The target is the DUF4468 domain-containing protein from Bacteroidetes bacterium 46-16.

Target sequence: MKQSIITLLLVALSIFSAGQEYTLPFDPSTHKVNYTDVVEAQGAARKALYENGKKWILTKNSSTNPYSVSFDNEADGTVTGKGTFMLSGDRRNYVVRFTINIETKEGKYRYSFTDFIIQYQTEAEYHSGGYGMWRHTTHTDAQNLEYGLETFYPSRLEGRKPSIKWYEEINKKSFQQIDQTMQSLVGSLKQAMIVRKDW

Starting binder, a nanobody numbered sequentially along the chain shown: EVQLVESGGGLVQPGGSLRLSCTTSTSIFNLLIVGWYRQAPGKQRELVASIELFGYTDYADSMKGRFTISRDNARNTVFLEMNNLTTEDTAVYYCNAIEAREGKPGREYWGQGTQVTVSS

Computed backbone of the complex, before any changes:
Amino acid sequence: MKQSIITLLLVALSIFSAGQEYTLPFDPSTHKVNYTDVVEAQGAARKALYENGKKWILTKNSSTNPYSVSFDNEADGTVTGKGTFMLSGDRRNYVVRFTINIETKEGKYRYSFTDFIIQYQTEAEYHSGGYGMWRHTTHTDAQNLEYGLETFYPSRLEGRKPSIKWYEEINKKSFQQIDQTMQSLVGSLKQAMIVRKDW
Amino acid sequence: EVQLVESGGGLVQPGGSLRLSCTTSTSIFNLLIVGWYRQAPGKQRELVASIELFGYTDYADSMKGRFTISRDNARNTVFLEMNNLTTEDTAVYYCNAIEAREGKPGREYWGQGTQVTVSS
């Protein structure tokens, strides 16, 4: 009898985040969002699990959503990769980057999706005002904006003016999309990790 | 410590335009939610516009379409473009910043204010 006690503890601690409409799995010991579990795969050889995990990362790769293996060690049965997905906002799309860890043993494996970074590339902007000799033009350069997900989750902005409530509402919608996407990716990984004996 | 310096205020005729700037030298500028507030004599300070870390903006209803807030993290500066000004826009304009980084509720900072006067 084996239990995923670590996952249950992480989810329970995430629930303690006051005021959150949607809860992400937050690990207080690392202060990071982490989608992780140990999965029993009775009868599956470690090598098959390792190869399936590595193949899953490589098959997810696309021009719009890059995935890659950044490190693997067959002797230890470990694979570390990077993945991305698009996060749709009201008027913008963000790129979310994350780290994938897969650890395999005979008859079981652990996965971890963590190190989430939200990225947005701004456009150069020009703003004009004034008239005649008082005319002016403001130029802002294109900027690559990157923030760790933990900058926004759990929310720590309280007791602020109405503009903050608007900001929090946008973040809540983003957290829903992140969680839905990650649940789908976890499901996709679990399906790929099934070792069949079909000859 | 964050210190906010406003500039760009002055006297302008109705229908005219001004650009306000809020500048700081802090290394954490990219973690600031920045807003412009204004206070006319005898009135409460009110939000004009704000801009958050990813550049989302919010405007008070009466300023929509006339005012534009923008930020340039490379210059540690937030701009407020004010067009079609009326005498009702006469006020001291204050830059406000709130830290959005991890930890206790973000610290709030205020600039000294810059006077905008709209009169014939």

All structures and effects described here are computed, each effect being judged by comparing modelled interfaces, and nothing has been measured.

Engineered into the reference, which at this point is the starting binder, the R107->D mutation in CDR3 is predicted to loosen binding to the target. It replaces a long, positively charged side chain with a short, negative one. Neither R107 nor D107 has a reliable modelled position against the target, so the contacts do not explain the loss. The reference is unchanged.

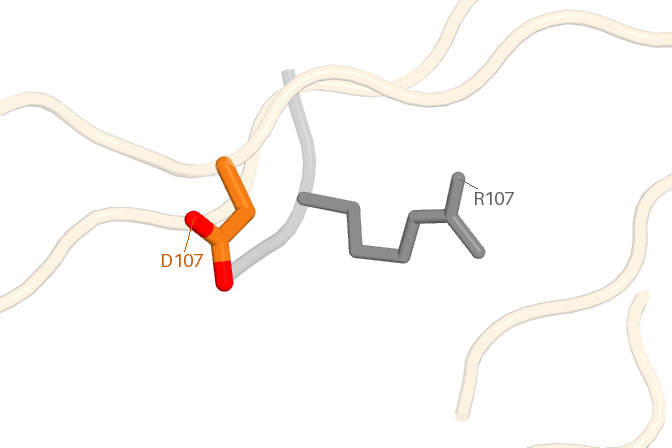
Close-up of R107->D, with the old side chain in gray and the new one in orange; target residues would appear in blue, but none is close enough to be drawn. The close-ups each come from a single predicted structure, whose polar contacts are dashed; the text counts only contacts that most of the models share.

For the binder carrying T57->V, in CDR2, association with the target is predicted to be disfavored relative to the reference. Valine is close to threonine in size but lacks its hydroxyl group, so the mutation trades polarity for a purely nonpolar surface. The modelled placement is uncertain before and after, and no contact can be blamed. The starting binder remains the reference.

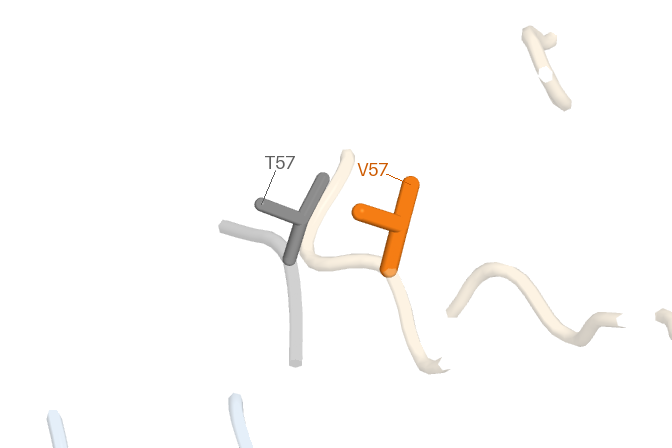
Close-up of T57->V, with target residues R91, R92 and W166 not shown because none is close enough to be drawn.

The complex formed by the target and the binder bearing E52->Y and D58->A, both in CDR2, is likely looser than with the reference, according to the prediction. Together the mutations remove two negative charges, adding an aromatic ring at 52 and leaving only a small methyl group at 58. With no dependable pose for either version, the loss cannot be divided between them. Neither mutation is kept.

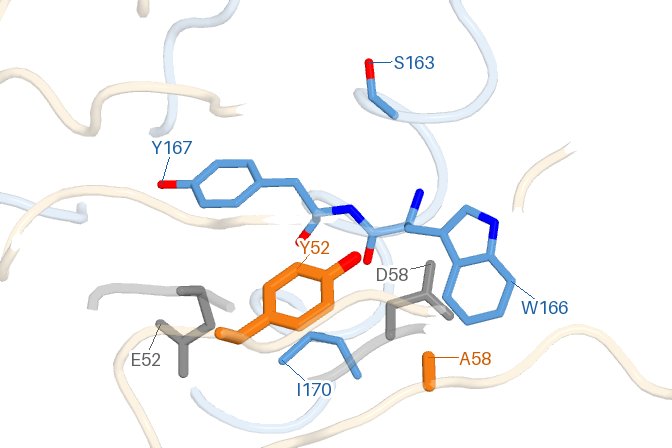
Close-up of E52->Y and D58->A, with target residues S163, W166, Y167 and I170 drawn.

With E52->R and F54->G, again in CDR2, the overall complex seems more loosely bound in the prediction. The first mutation reverses a charge; the second removes an entire aromatic side chain. Either could matter, but the model does not place these residues securely on the target, and the pair leaves their effects entangled. The reference stays as it was.

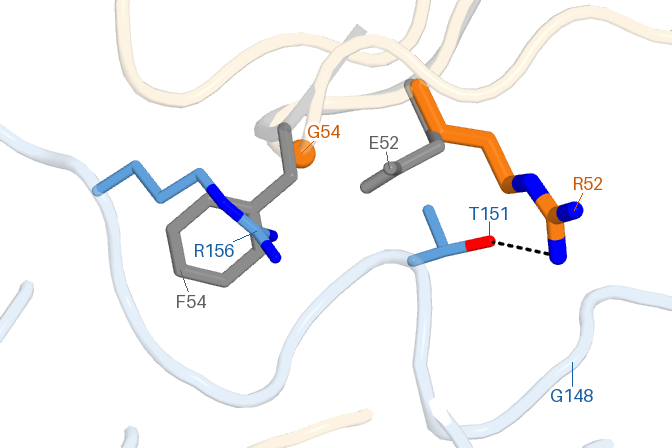
Close-up of E52->R and F54->G, with the old binder laid onto the new pose and target residues G148, T151 and R156 drawn.

Should L53->W and F54->L be made together in CDR2, recognition of the target is expected to deteriorate. In effect, the aromatic side chain moves one position along the loop, from 54 to 53, and both sites stay nonpolar. The result hints that the position of the ring may matter, although the uncertain poses show no contacts to confirm it. The starting binder is still the reference.

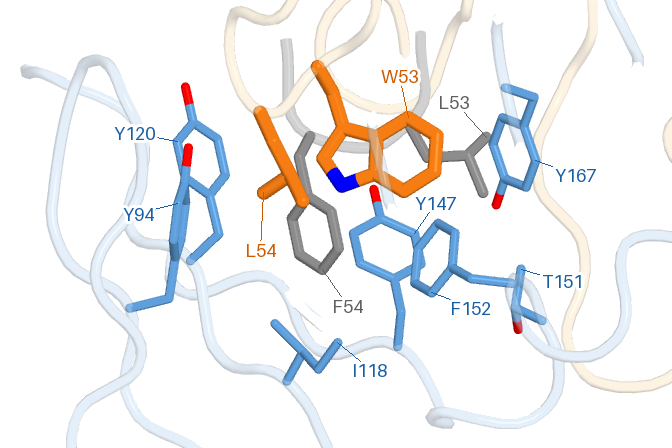
Close-up of L53->W and F54->L, with target residues Y94, I118, Y120, Y147, T151, F152 and Y167 drawn.

Engineered into the reference, the D58->P mutation in CDR2 is predicted to loosen binding to the target. Proline removes the negative charge and also restricts the backbone, so even this single mutation changes two things at once. The modelled interface is too uncertain to say which counts. D58 is retained.

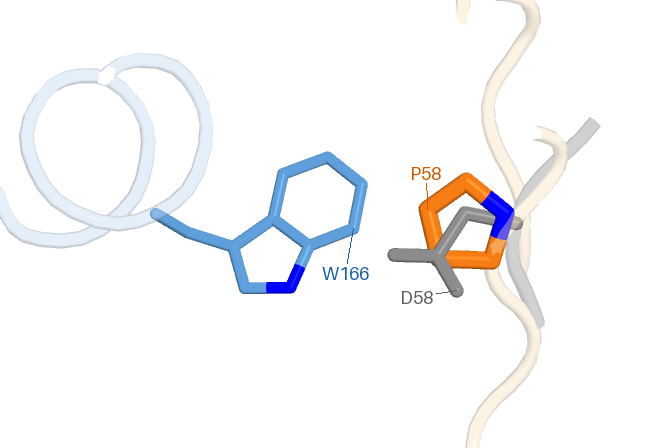
Close-up of D58->P, with the old binder laid onto the new pose and target residue W166 drawn.

For the binder carrying F54->Q, in CDR2, association with the target is predicted to be disfavored relative to the reference. Glutamine exchanges the aromatic ring for a polar amide. Losing that nonpolar ring is a plausible cause, but this is an inference from chemistry alone, since neither side chain has a trustworthy placement. F54 stays in the reference.

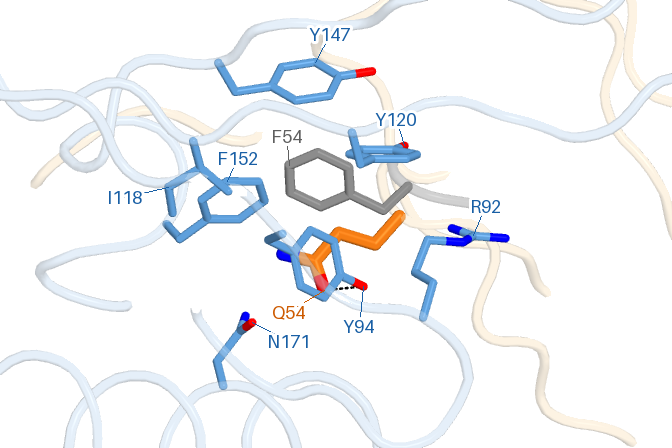
Close-up of F54->Q, with target residues R92, Y94, I118, Y120, Y147, F152 and N171 drawn.

The complex formed by the target and the binder bearing L53->V in CDR2 and E102->D in CDR3 is likely looser than with the reference, as modelled. Both mutations are conservative: each shortens a side chain while keeping its character, nonpolar at 53 and acidic at 102. No firm contacts are available to show which shortening hurts, or whether both do. The reference does not change.

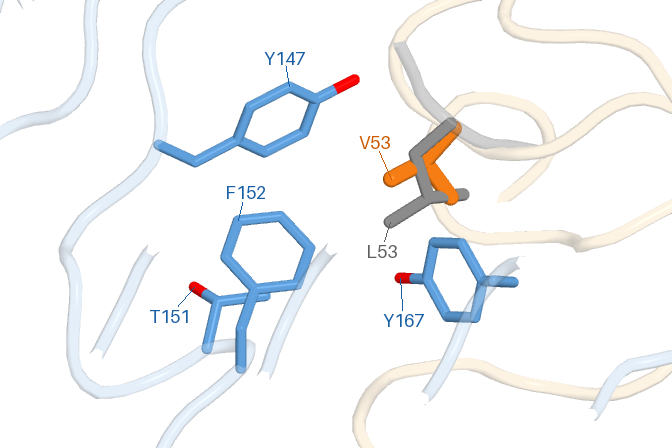
Close-up of L53->V, from the mutant that also carries E102->D, with target residues Y147, T151, F152 and Y167 drawn.

With T57->E, in CDR2, the overall complex seems more loosely bound in the prediction. Here a small, neutral side chain gives way to a longer, negatively charged one. Valine at this position is also predicted to be worse, so added charge cannot be the whole story, and the unsettled poses offer no further clue. Threonine remains.

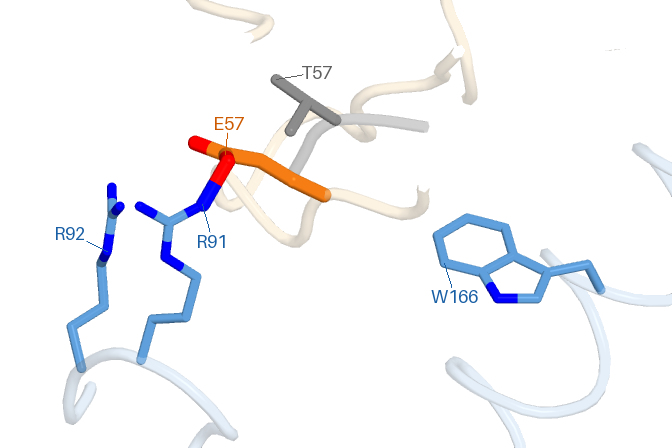
Close-up of T57->E, with target residues R91, R92 and W166 drawn.

Should L53->M in CDR2 and A100->L in CDR3 be made together, recognition of the target is predicted to improve. The residues previously had no reliable placement; now M53 lies against the target's Y147 and F152, while L100 contacts T151, F152 and L157. Leucine offers more nonpolar surface than alanine, which probably suits F152 and L157. Still, the mutations arrive as a pair, so neither earns the credit alone. The reference now carries both M53 and L100.

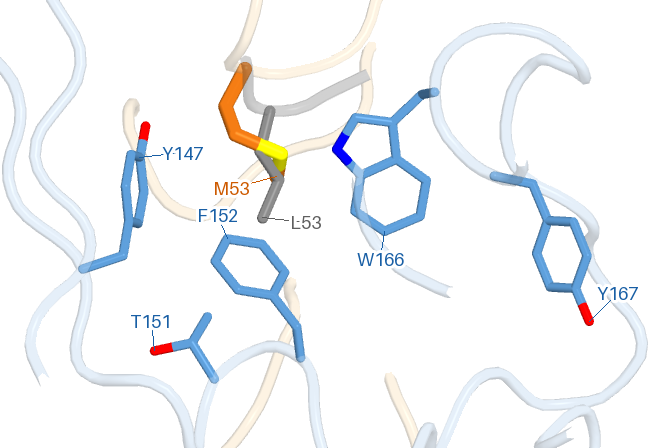
Close-up of L53->M, from the mutant that also carries A100->L, with target residues Y147, T151, F152, W166 and Y167 drawn.

Engineered into this new reference, the E52->G mutation in CDR2 is predicted to loosen binding to the target. In the reference, E52 rests against the target's W166. Glycine has no side chain with which to replace that contact, a likely reason for the loss, and G52 has no secure modelled position. E52 is kept.

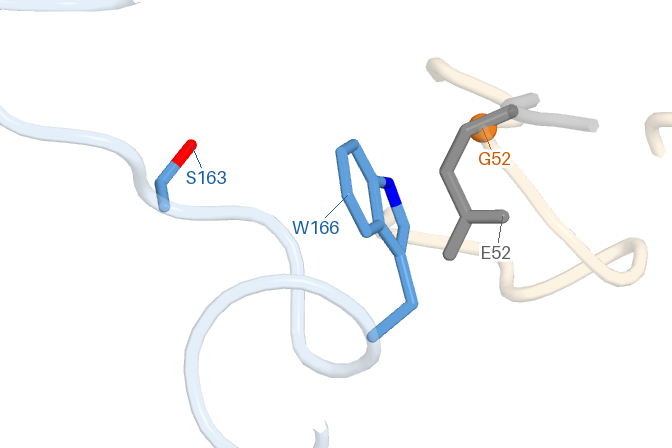
Close-up of E52->G, with target residues S163 and W166 drawn.

For the binder carrying K104->Y, in CDR3, association with the target is predicted to be disfavored relative to the reference. At the site itself little changes: lysine and tyrosine each make only slight contact with the target's R156. Elsewhere, the binder's S50 gains contact with W166, but L100 loses T151 and F152, and the backbone of A74 loses a hydrogen bond to Q143. The lost nonpolar contacts of L100 probably contribute to the poorer result. K104 stays.

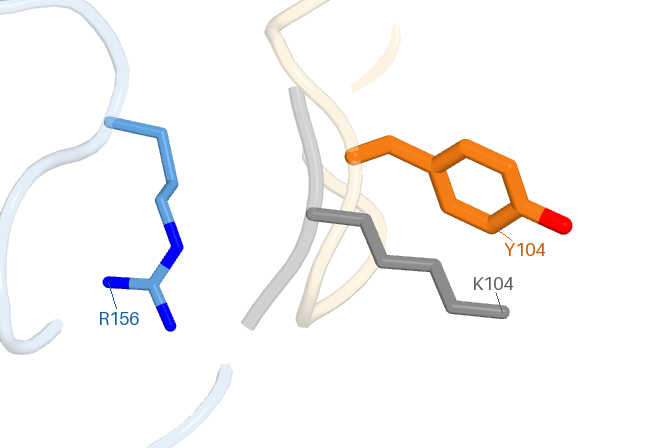
Close-up of K104->Y, with target residue R156 drawn.

The complex formed by the target and the binder bearing F54->V, in CDR2, is likely much looser than with the reference, the model predicts. F54 sits against four aromatic target residues, Y94, Y120, Y147 and F152, and its backbone hydrogen-bonds to Y120. V54 has no dependable placement at all. Valine is smaller and lacks a ring, so it is probably a poor partner for this aromatic cluster. The reference keeps F54.

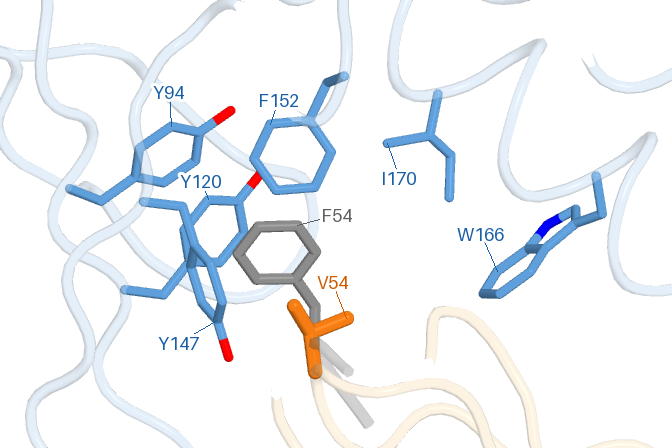
Close-up of F54->V, with target residues Y94, Y120, Y147, F152, W166 and I170 drawn.

With I98->M and L100->F, both in CDR3, the overall complex seems far more loosely bound in the prediction. In the reference, I98 makes slight contact with the target's L157, and L100 contacts T151, F152 and L157. Neither replacement is placed with confidence. All four side chains are nonpolar, so polarity does not explain the drop; the changed size and shape may, but the pair cannot be separated. I98 and L100 remain.

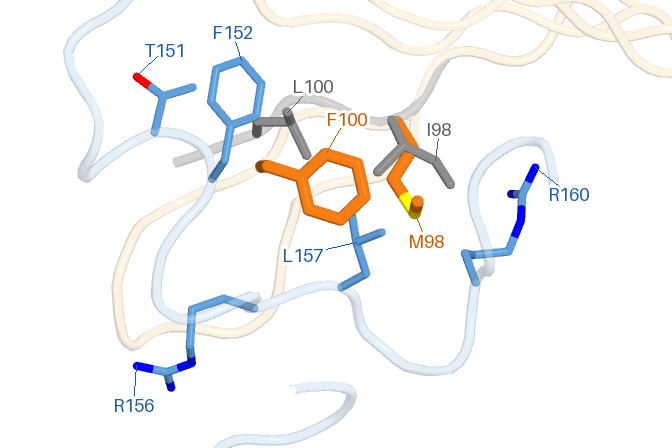
Close-up of I98->M and L100->F, with the mutant laid onto the reference pose and target residues T151, F152, R156, L157 and R160 drawn.

Should Y56->L be made, in CDR2, recognition of the target is predicted to improve greatly. Y56 contacts the target's R91 and W166; L56 keeps both and adds R92. Elsewhere, I33 gains contact with I164, and the side chain of Y37 gains a hydrogen bond to the backbone of S163 as well as packing against that residue. In exchange, the backbone hydrogen bonds from F54 to Y120 and from A74 to Q143 disappear. The local change is modest for so large an effect, so the new contacts elsewhere probably contribute. L56 joins the reference.

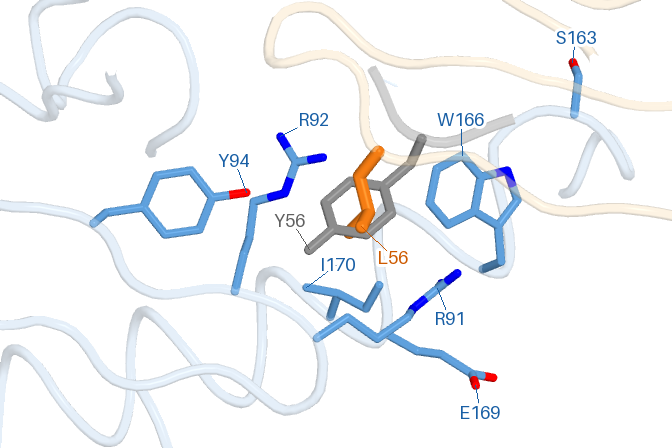
Close-up of Y56->L, with target residues R91, R92, Y94, S163, W166, E169 and I170 drawn.

This last mutant is the best overall. It combines L53->M, A100->L and Y56->L, is predicted to be far better than the starting binder, and has a confidently modelled interface. Whether it binds in reality is unknown.

Final binder: EVQLVESGGGLVQPGGSLRLSCTTSTSIFNLLIVGWYRQAPGKQRELVASIEMFGLTDYADSMKGRFTISRDNARNTVFLEMNNLTTEDTAVYYCNAIELREGKPGREYWGQGTQVTVSS

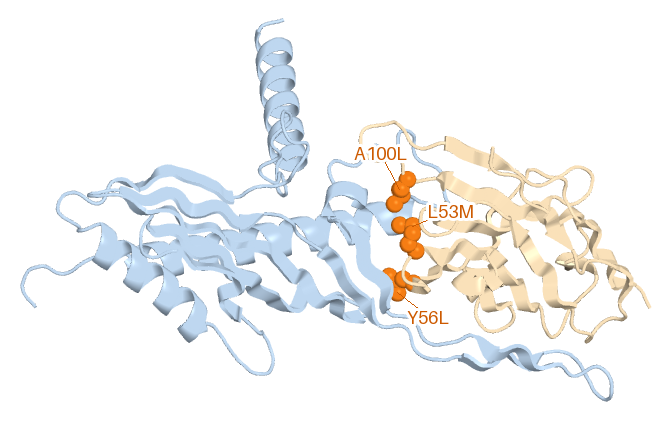
The whole final complex, with the target in pale blue, the binder in pale orange, and the side chains that differ from the starting binder as orange spheres.

What the predictions favor for this target is, above all, a nonpolar CDR2 surface with an aromatic residue at 54. In the final model, F54 contacts Y94, I118, Y120, L145, Y147 and F152. Glutamine and valine each look worse there on their own, as do glycine and leucine in paired mutants, so smaller or polar replacements are best avoided. At 56, leucine is favored over tyrosine, lying along R91, R92 and W166.

Methionine at 53 and leucine at 100 are favored as a pair, meeting on F152. Tryptophan or valine at 53, and phenylalanine at 100, appear only in losing pairs, so the case against each is weaker.

Not every useful position is nonpolar. The predictions favor keeping E52 and D58, which both contact W166: glycine at 52 and proline at 58 lose on their own, and the other replacements lose in pairs. T57 is also best kept, since both valine and glutamate look worse; its hydrogen bond to R91 comes from the backbone, so the side chain's role is unexplained. K104 and R107 are likewise favored over the single replacements tried, without a clear local reason.

Other contacts in the final model were never tested by mutation, but seem worth preserving: the side chains of Y37 and S50 hydrogen-bond to the backbone of S163, and E108 forms a salt bridge with K161. One possible weak point is E102, whose negative charge lies close to that of the target's E150. Shortening it to aspartate keeps the charge, and was tried only alongside L53->V, so whether a neutral residue would do better there remains open.